Q: The target is a Rap1a/Tai family immunity protein from Microvirga arabica: MISKISKISVYVLLMLGASSSINVTLAYFTQGEHLHKTCTTDPFSALRYVLGVVDAHEWDYIANDMPNSKICIPDEANGAQIRDTVCKYISDNPHVRHLPAVRLTFNSLESAFPCGGNTNRDLP

The starting binder is a nanobody: QVQLVESGGGLVQTGDSLRLSCAASGRSVSSLSMGWFRQAPGKERELVAAIFRLIDPPYYADFAKGRFTISRDNAKNMLYLRMSSLKPEDTAVYYCAATRLALYPLGPELYQYWGQGTQVTVSS

This is the structural model for those sequences.
Amino acid sequence: MISKISKISVYVLLMLGASSSINVTLAYFTQGEHLHKTCTTDPFSALRYVLGVVDAHEWDYIANDMPNSKICIPDEANGAQIRDTVCKYISDNPHVRHLPAVRLTFNSLESAFPCGGNTNRDLP
Amino acid sequence: QVQLVESGGGLVQTGDSLRLSCAASGRSVSSLSMGWFRQAPGKERELVAAIFRLIDPPYYADFAKGRFTISRDNAKNMLYLRMSSLKPEDTAVYYCAATRLALYPLGPELYQYWGQGTQVTVSS
Repeated sequence: MISKISKISVYVLLMLGASSSINVTLAYFTQGEHLHKTCTTDPFSALRYVLGVVDAHEWDYIANDMPNSKICIPDEANGAQIRDTVCKYISDNPHVRHLPAVRLTFNSLESAFPCGGNTNRDLP
Repeated sequence: QVQLVESGGGLVQTGDSLRLSCAASGRSVSSLSMGWFRQAPGKERELVAAIFRLIDPPYYADFAKGRFTISRDNAKNMLYLRMSSLKPEDTAVYYCAATRLALYPLGPELYQYWGQGTQVTVSS
């Protein structure tokens, strides 16, 4: 028996019957191990996942007129650099791969691209 | 914090070409997803084309494919829309818009920064 739960943001909380479609495009329930594998087998899908997490985080601050996010990607960084940052973190830390991919994505990007408290480099 | 100023609109004949320009200030165009929207009288704004800061390729609406080309010049901090084979139904106010979101922001509600618009009129 296969059941499907679909939403604008997709979450899987129920046991699903056996299917080759398990874990496809499940952002919040994707484990670090799944993202780790995707990083090598389908790098463009890994990029899309990572950018989705970044945009979801950024939207909270855009939509709610909140202060800047905790992830400050440099103007000249490209998408491959952002993906590779996340992918390397997961590759280098096998002990955390059981954790949700979204958490690992936030942790790696926040560490690599922090929004500094140093105002000497801020210009109007 | 980002200012956008369009230019290049005007009155043209069916079949003509026209290039719209958008001068950005406040942030580098390389750090933004940017798009051209258009609005004809009595109609809703619709996306014409967009270029995304961290992912390729650009987006084109069906009516624009094959006729319009979006591009940007990072050194001049400019966004362009080259329109060819213009038709009377392309008559509208064209707006340059920008957002910090990266993953395919296609709706006008996702864009925070807007220019004043430039009128394009295509006579038969």

How does it sit on the target?

A: Every structure and outcome here is computed, so treat each as a plausible estimate rather than a measurement. Numbering runs sequentially along each chain, not by an antibody scheme.

In the binder's CDR2 loop, Leu54 rests on target Leu51, Asn78 and Gly79, and Ile55 on target Phe44, Leu47 and Leu51. In CDR3, Leu101 and Leu103 lie against the target's helical surface, the backbones of Ala102 and Leu103 hydrogen-bond to target Asp55, and Arg100 forms a salt bridge with target Glu58. Ser31 in CDR1 meets target Asp75.

Q: Does L54V weaken the interaction?

A: Yes, the predicted interaction is much weaker. Valine keeps target Leu51 but loses Asn78 and Gly79. The pose shifts, and binder Ile55 leaves target Phe44 and Leu47. Valine is probably too short to span this site.

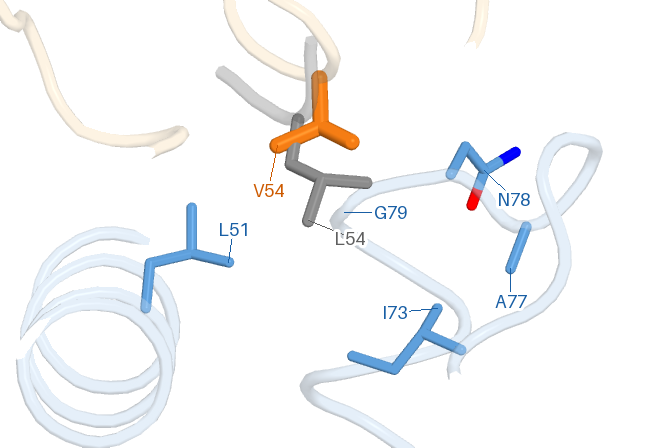
L54V, with the old side chain gray, the new one orange, and target residues including Leu51, Asn78 and Gly79 blue. Each close-up shows one of several predicted models, with close polar atoms joined by dashes; a bond that most other predictions lack is treated as absent in the text.

Q: Is the variant with S30K and R100K predicted to bind more strongly?

A: Yes, it appears to, and it becomes the current lead. Binder Lys30 brushes target Asp75 and Glu76, where serine grazed only Asp75. Binder Lys100 still touches target Glu58 but gives up the salt bridge and the Ile62 contact. A positive charge near the target's acidic loop may help, though neither mutation is tested alone.

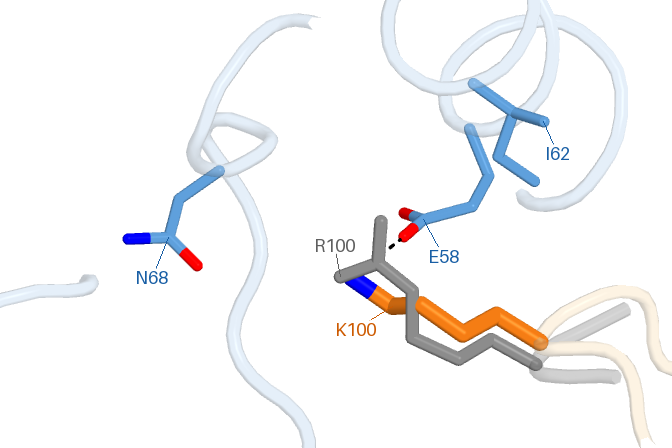
R100K beside target Glu58, Ile62 and Asn68.

Q: Judge L54I with L103V: does binding drop?

A: Yes, predicted binding drops sharply, and no reliable pose emerges. In the lead, binder Leu54 sits among target Leu51, Asn78, Gly79 and Ile82, and binder Leu103 against target Arg48 and Leu51. Both replacements branch next to the backbone, which may fit poorly.

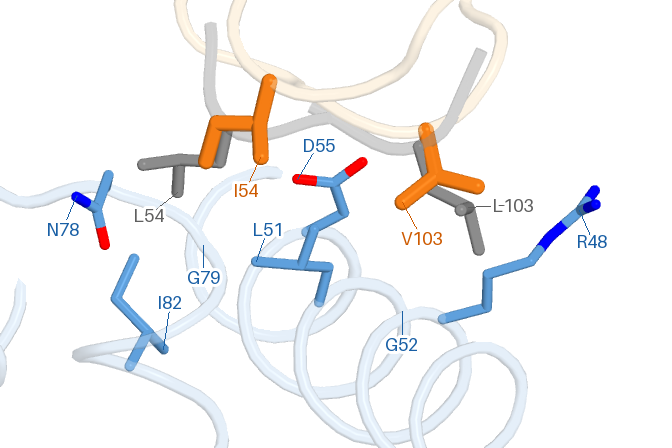
L54I and L103V near target Arg48, Leu51, Asp55 and Gly79.

Q: Do L101K and A102H leave binding better or worse than the current lead's?

A: Far worse, by the prediction, with no dependable placement. Binder Leu101 normally covers target Asp55, Trp59 and Ile62, while Ala102 touches target Leu51 and bonds to Asp55. Charged or polar groups may be unwelcome on this largely hydrophobic patch.

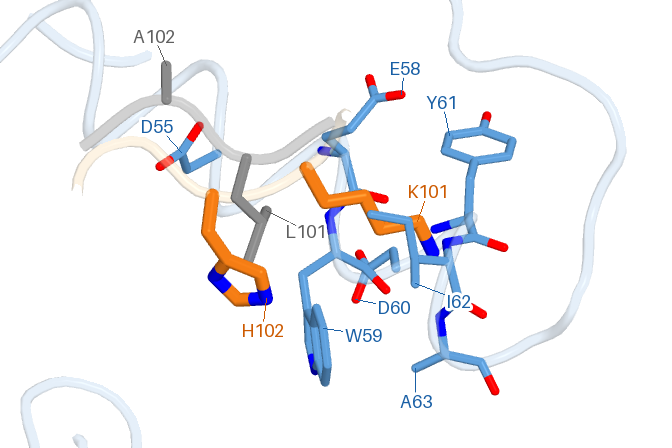
L101K and A102H laid onto the earlier design's pose, near target Asp55, Trp59 and Ile62.

Q: Is it true that L101S with L103E would leave binding unaffected?

A: No, binding is expected to fall steeply, and the pose is uncertain. The variant removes the leucines that cover target Trp59 and Leu51. Glutamate could in principle pair with target Arg48, but nothing suggests that this repays the lost hydrophobic surface.

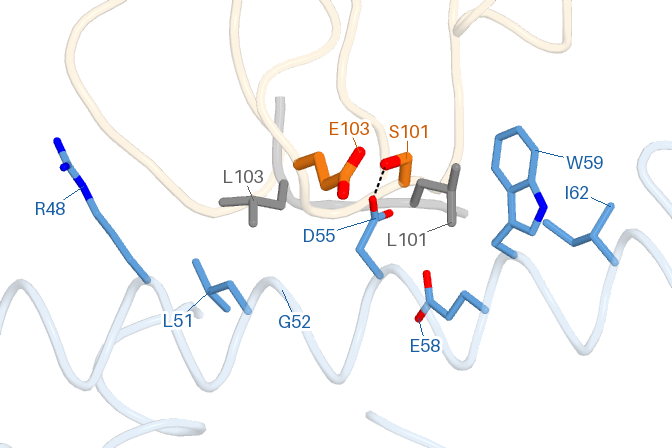
L101S and L103E near target Arg48, Leu51, Trp59 and Ile62.

Q: Briefly, what is the expected effect of K100Y with L103I?

A: It is expected to diminish binding greatly. The lead's Lys100 touches target Glu58, and its Leu103 target Arg48 and Leu51. The variant has no trustworthy pose to compare, so either mutation could be responsible.

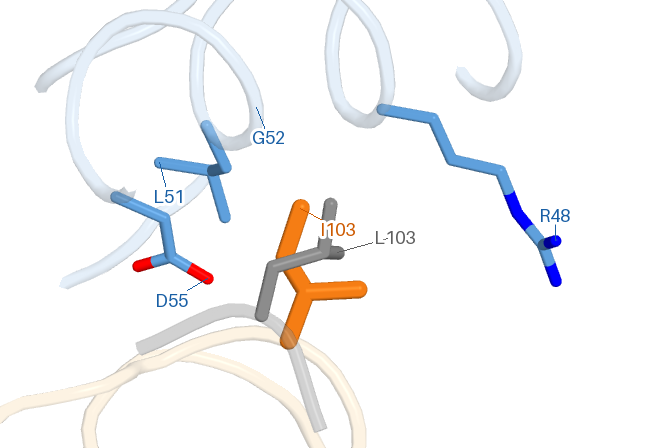
L103I beside target Arg48, Leu51, Gly52 and Asp55.

Q: Do I55L and Y104R weaken the interaction?

A: Yes, the modelled interaction weakens. Binder Leu55 retains target Leu47 and Leu51 but loses Phe44. Binder Tyr104 only skimmed that phenylalanine, and the arginine replacing it lies near target Arg48, where like charges probably repel. Binder Ala102 also slips off target Leu51.

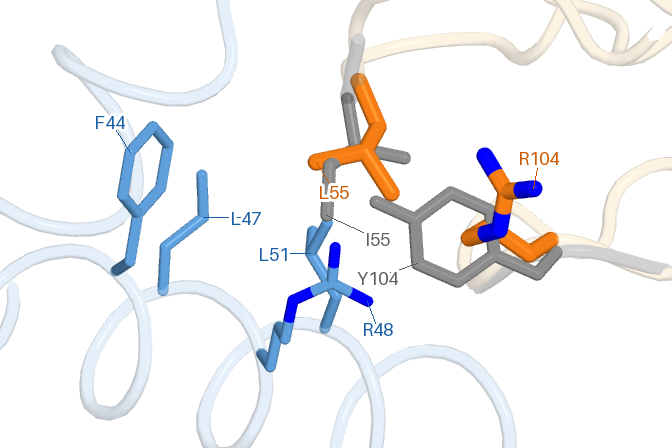
I55L and Y104R near target Phe44, Leu47, Arg48 and Leu51.

Q: Is the K30R, L103I and Y104L variant predicted to bind more strongly?

A: No, it appears to bind far more weakly. Binder Arg30 gains a hydrogen bond to the backbone of target Glu76, and Ile103 keeps leucine's contacts. However, Leu104 finds no lasting partner, and binder Ile55 and Ala102 both lose target Leu51. Looser packing there may outweigh the new bond.

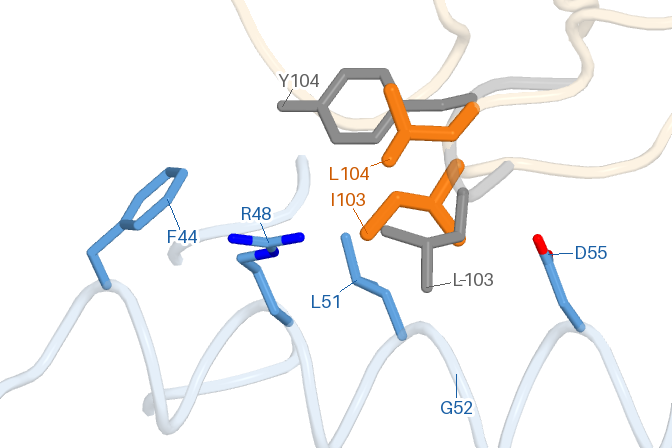
L103I and Y104L near target Phe44, Arg48, Leu51 and Asp55.

Q: Judge S31A with L54M: does binding drop?

A: No, predicted binding holds steady, and the lead is unchanged. Binder Met54 keeps target Leu51, Gly79 and Ile82, trading Asn78 for Ile73, so a long, flexible hydrophobe seems acceptable. Binder Ala31 settles against target Asp75, which gains a salt bridge with binder Arg27, while binder Leu101 loses target Ile62.

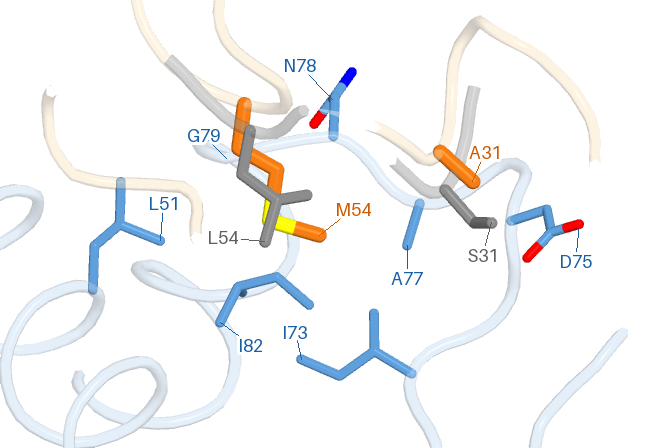
S31A and L54M near target Leu51, Ile73, Asp75 and Ile82.

Q: Tell me whether I55R with L103V leaves binding better or worse.

A: Much worse in the prediction, which cannot place the binder reliably. Binder Ile55 had occupied the hydrophobic patch of target Phe44, Leu47 and Leu51, a probably costly home for a charge. Valine also shortens the side chain that met target Arg48 and Leu51.

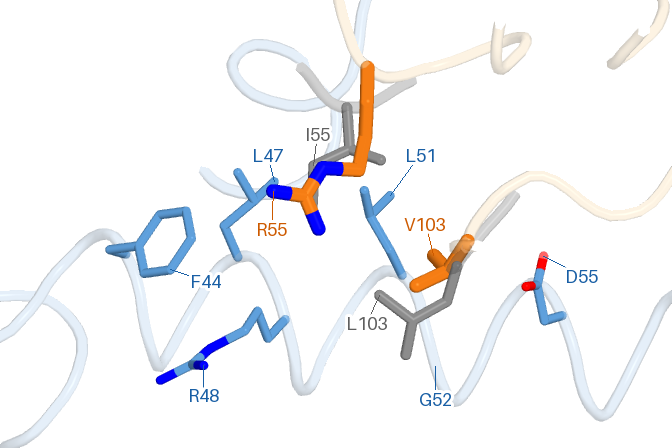
I55R and L103V near target Phe44, Leu47, Arg48 and Leu51.

Q: Would L103H alone leave binding unaffected?

A: No, computed binding drops a long way. Like leucine, histidine touches target Arg48 and Leu51 and keeps the backbone bond to Asp55. Binder Ala102 loses target Leu51, and binder Leu54 swaps packing against target Gly79 for a backbone hydrogen bond. These small changes do not explain so large a loss.

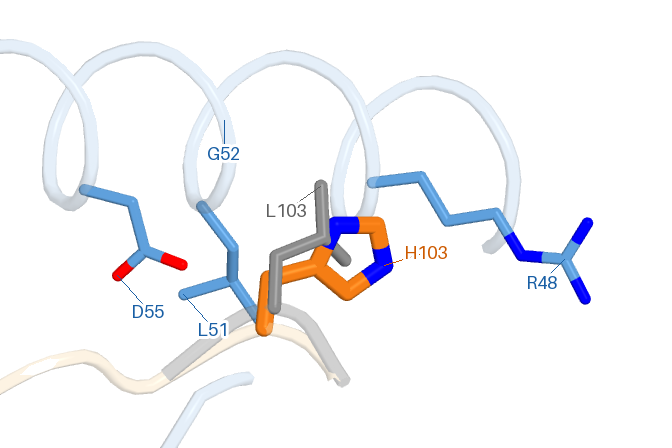
L103H beside target Arg48, Leu51, Gly52 and Asp55.

Q: What is the expected effect of A102L?

A: It is expected to enhance binding, and it joins the current lead. Leucine keeps alanine's contact with target Leu51 and backbone bond to Asp55, and also reaches target Val54, probably filling spare hydrophobic space. Binder Lys30 gains a salt bridge with target Glu76, and binder Arg53 now lies against target Ile73 and bonds to its backbone, although binder Ile55 loses target Leu47.

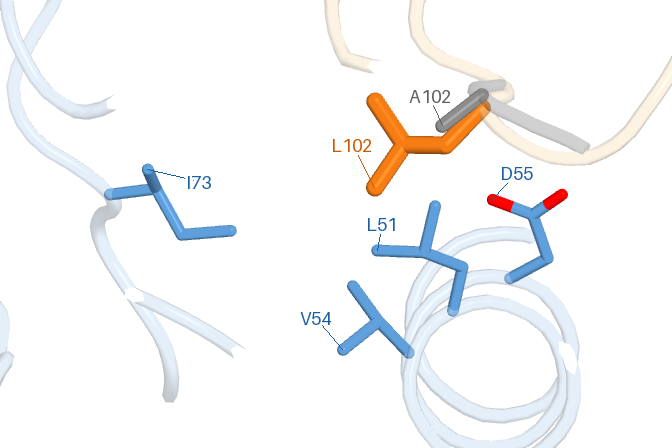
A102L beside target Leu51, Val54, Asp55 and Ile73.

Q: Do K30H, L54Q and L101F weaken the interaction?

A: Yes, the predicted weakening is severe, with no settled pose. The mutations replace the lysine paired with target Glu76, put a polar group where leucine met target Leu51, and add bulk by target Trp59. Any of these could contribute.

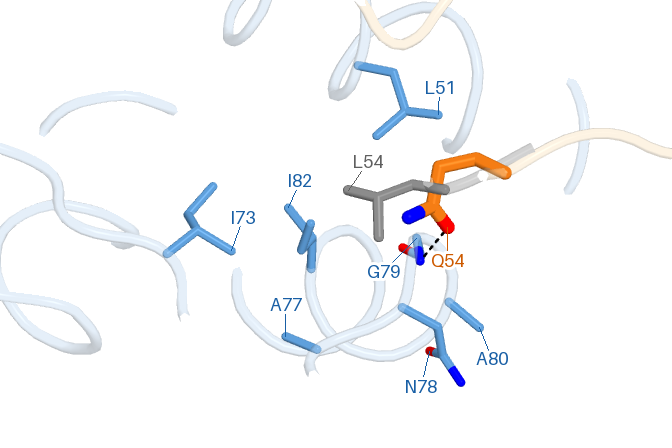
L54Q near target Leu51, Ile73, Asn78 and Gly79.

Q: Is the L103N variant predicted to bind more strongly?

A: No, it appears comparable, so the lead keeps leucine. Asparagine preserves the old contacts, adds target Gly52, and hydrogen-bonds to both the side chain and backbone of target Arg48. Meanwhile, binder Lys30 loses its salt bridge and binder Arg53 its bond to the backbone of target Pro74, so gains and losses may cancel.

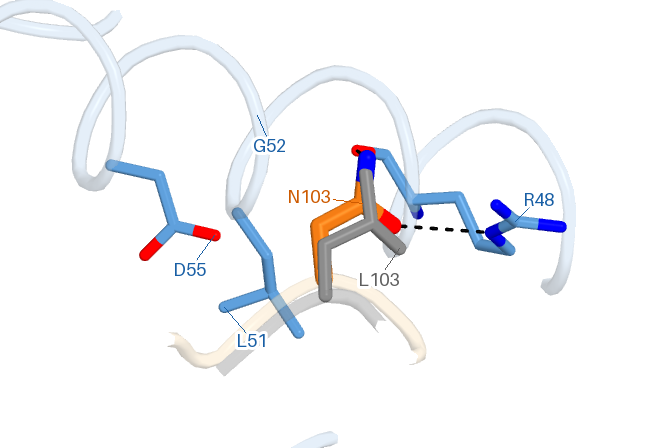
L103N beside target Arg48, Leu51, Gly52 and Asp55.

Q: Judge L102Y with Q112Y: does binding drop?

A: Yes, modelled binding drops heavily. Binder Tyr102 keeps leucine's partners, and Tyr112 adds target Trp59 to glutamine's contact with Ile62. But the pose moves, binder Lys30 no longer lies against target Asp75 and Glu76, and binder Arg53 loses its bond to target Ile73. The larger rings may push the binder out of position.

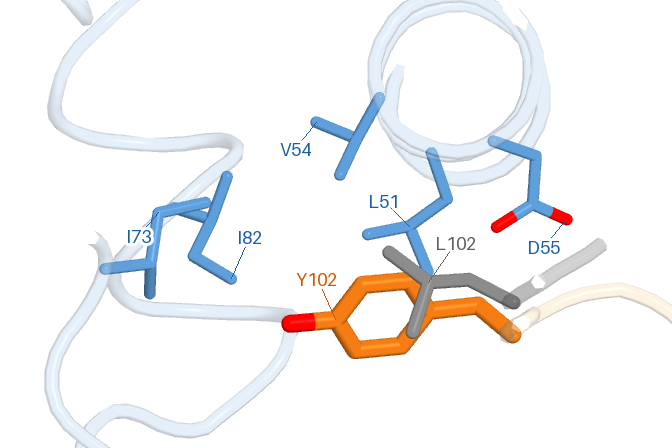
L102Y near target Leu51, Val54, Asp55 and Ile73.

Q: Does S31Y leave binding better or worse than the current lead's?

A: Worse, as computed. Tyrosine presses on target Asp75, which serine hardly reached, and binder Arg27 and Arg53 gain polar contacts with that aspartate. Yet binder Lys30 loses both target Asp75 and Glu76, salt bridge included, suggesting that the ring crowds out its neighbour.

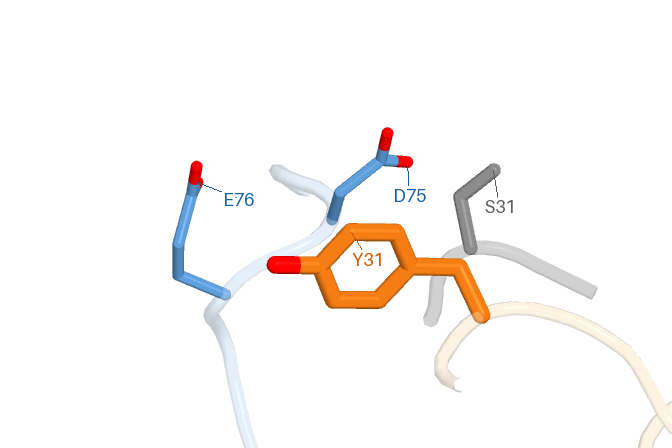
S31Y beside target Asp75 and Glu76.

Q: Is it true that R53T would leave binding unaffected?

A: No, a large drop is predicted. Binder Arg53 lies against target Ile73 and hydrogen-bonds to the backbone of Ile73 and Pro74. Threonine makes no stable contact, presumably because it cannot reach that loop, and binder Lys30 also loses its packing against target Glu76.

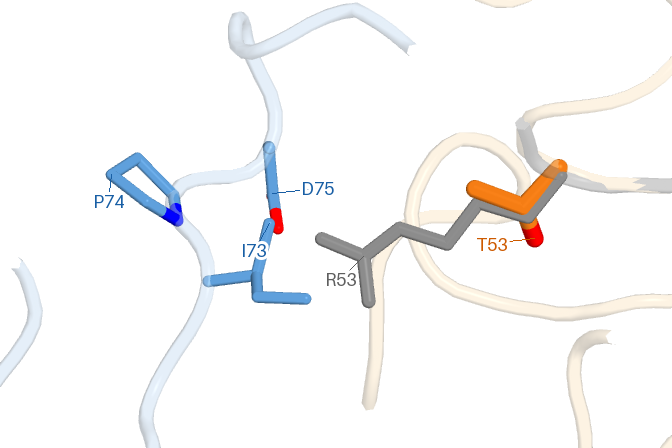
R53T near target Ile73, Pro74 and Asp75.

Q: In short, what is expected from K100R, L103N and Y104F together?

A: They are expected to enhance binding, and the variant becomes the current lead. The pose shifts. Where lysine touched target Glu58, binder Arg100 rests on target Ile62 and hydrogen-bonds to Asn68 and the Met66 backbone. Binder Asn103 again bonds to target Arg48, and Phe104 leans on that arginine as tyrosine did. Binder Gln112 and Tyr113 gain hydrogen bonds to the target's Ile62 backbone and Asp65, respectively. Since L103N alone appears neutral, the gain probably needs at least one of the other mutations.

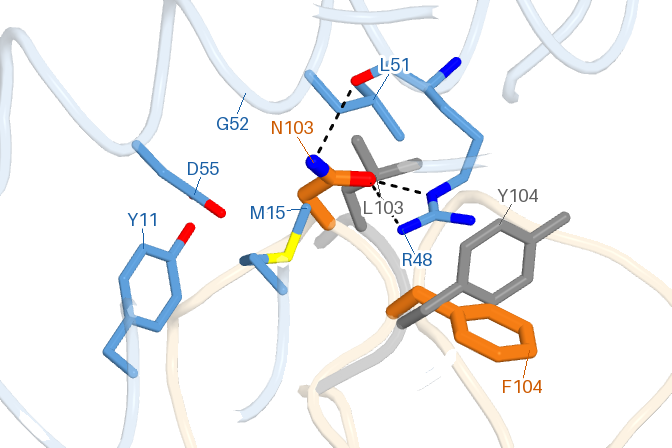
L103N and Y104F near target Arg48, Leu51 and Asp55, with the old binder laid onto the new pose.

Q: Which design comes out best overall?

A: That last variant, which has a confidently modelled interface and is predicted to bind far better than the start: QVQLVESGGGLVQTGDSLRLSCAASGRSVKSLSMGWFRQAPGKERELVAAIFRLIDPPYYADFAKGRFTISRDNAKNMLYLRMSSLKPEDTAVYYCAATRLLNFPLGPELYQYWGQGTQVTVSS

It carries S30K, A102L, L103N and Y104F, with position 100 back to its original arginine.

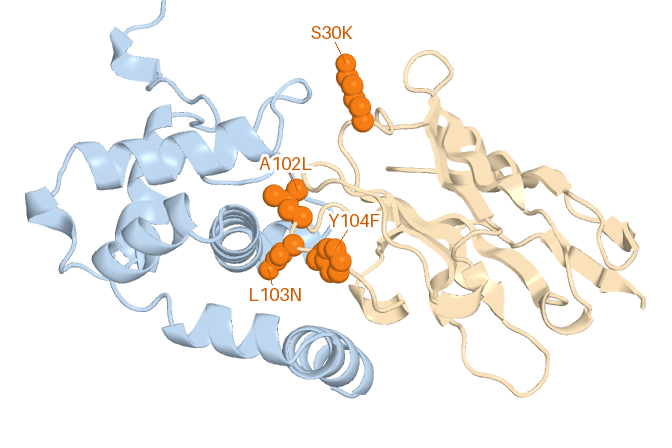
The final complex, with the target pale blue, the binder pale orange, and side chains that differ from the start as orange spheres.

Q: What does this target want from a binder?

A: The predictions favor hydrophobic cover around target Leu51: leucine or perhaps methionine at binder position 54, isoleucine at 55 and leucine at 102. Alongside, binder Leu101 covers target Trp59, and the backbone at binder positions 102 and 103 bonds to target Asp55. Position 103 accepts leucine or asparagine, and an uncharged aromatic ring at 104 sits well against target Arg48.

Around that core, they favor long, basic side chains that reach the target's loops: binder Arg53 to the backbone of target Ile73 and Pro74 and, less certainly, binder Lys30 to target Glu76 and binder Arg100 to target Met66 and Asn68.

They disfavor shortening binder residues 53 or 54, histidine at 103 and tyrosine at 31. Variants with combined mutations also suggest avoiding charge at 55 or 101, arginine at 104, rings at 102, and valine, isoleucine or glutamate at 103. A new contact is most promising when the rest of the interface stays in place.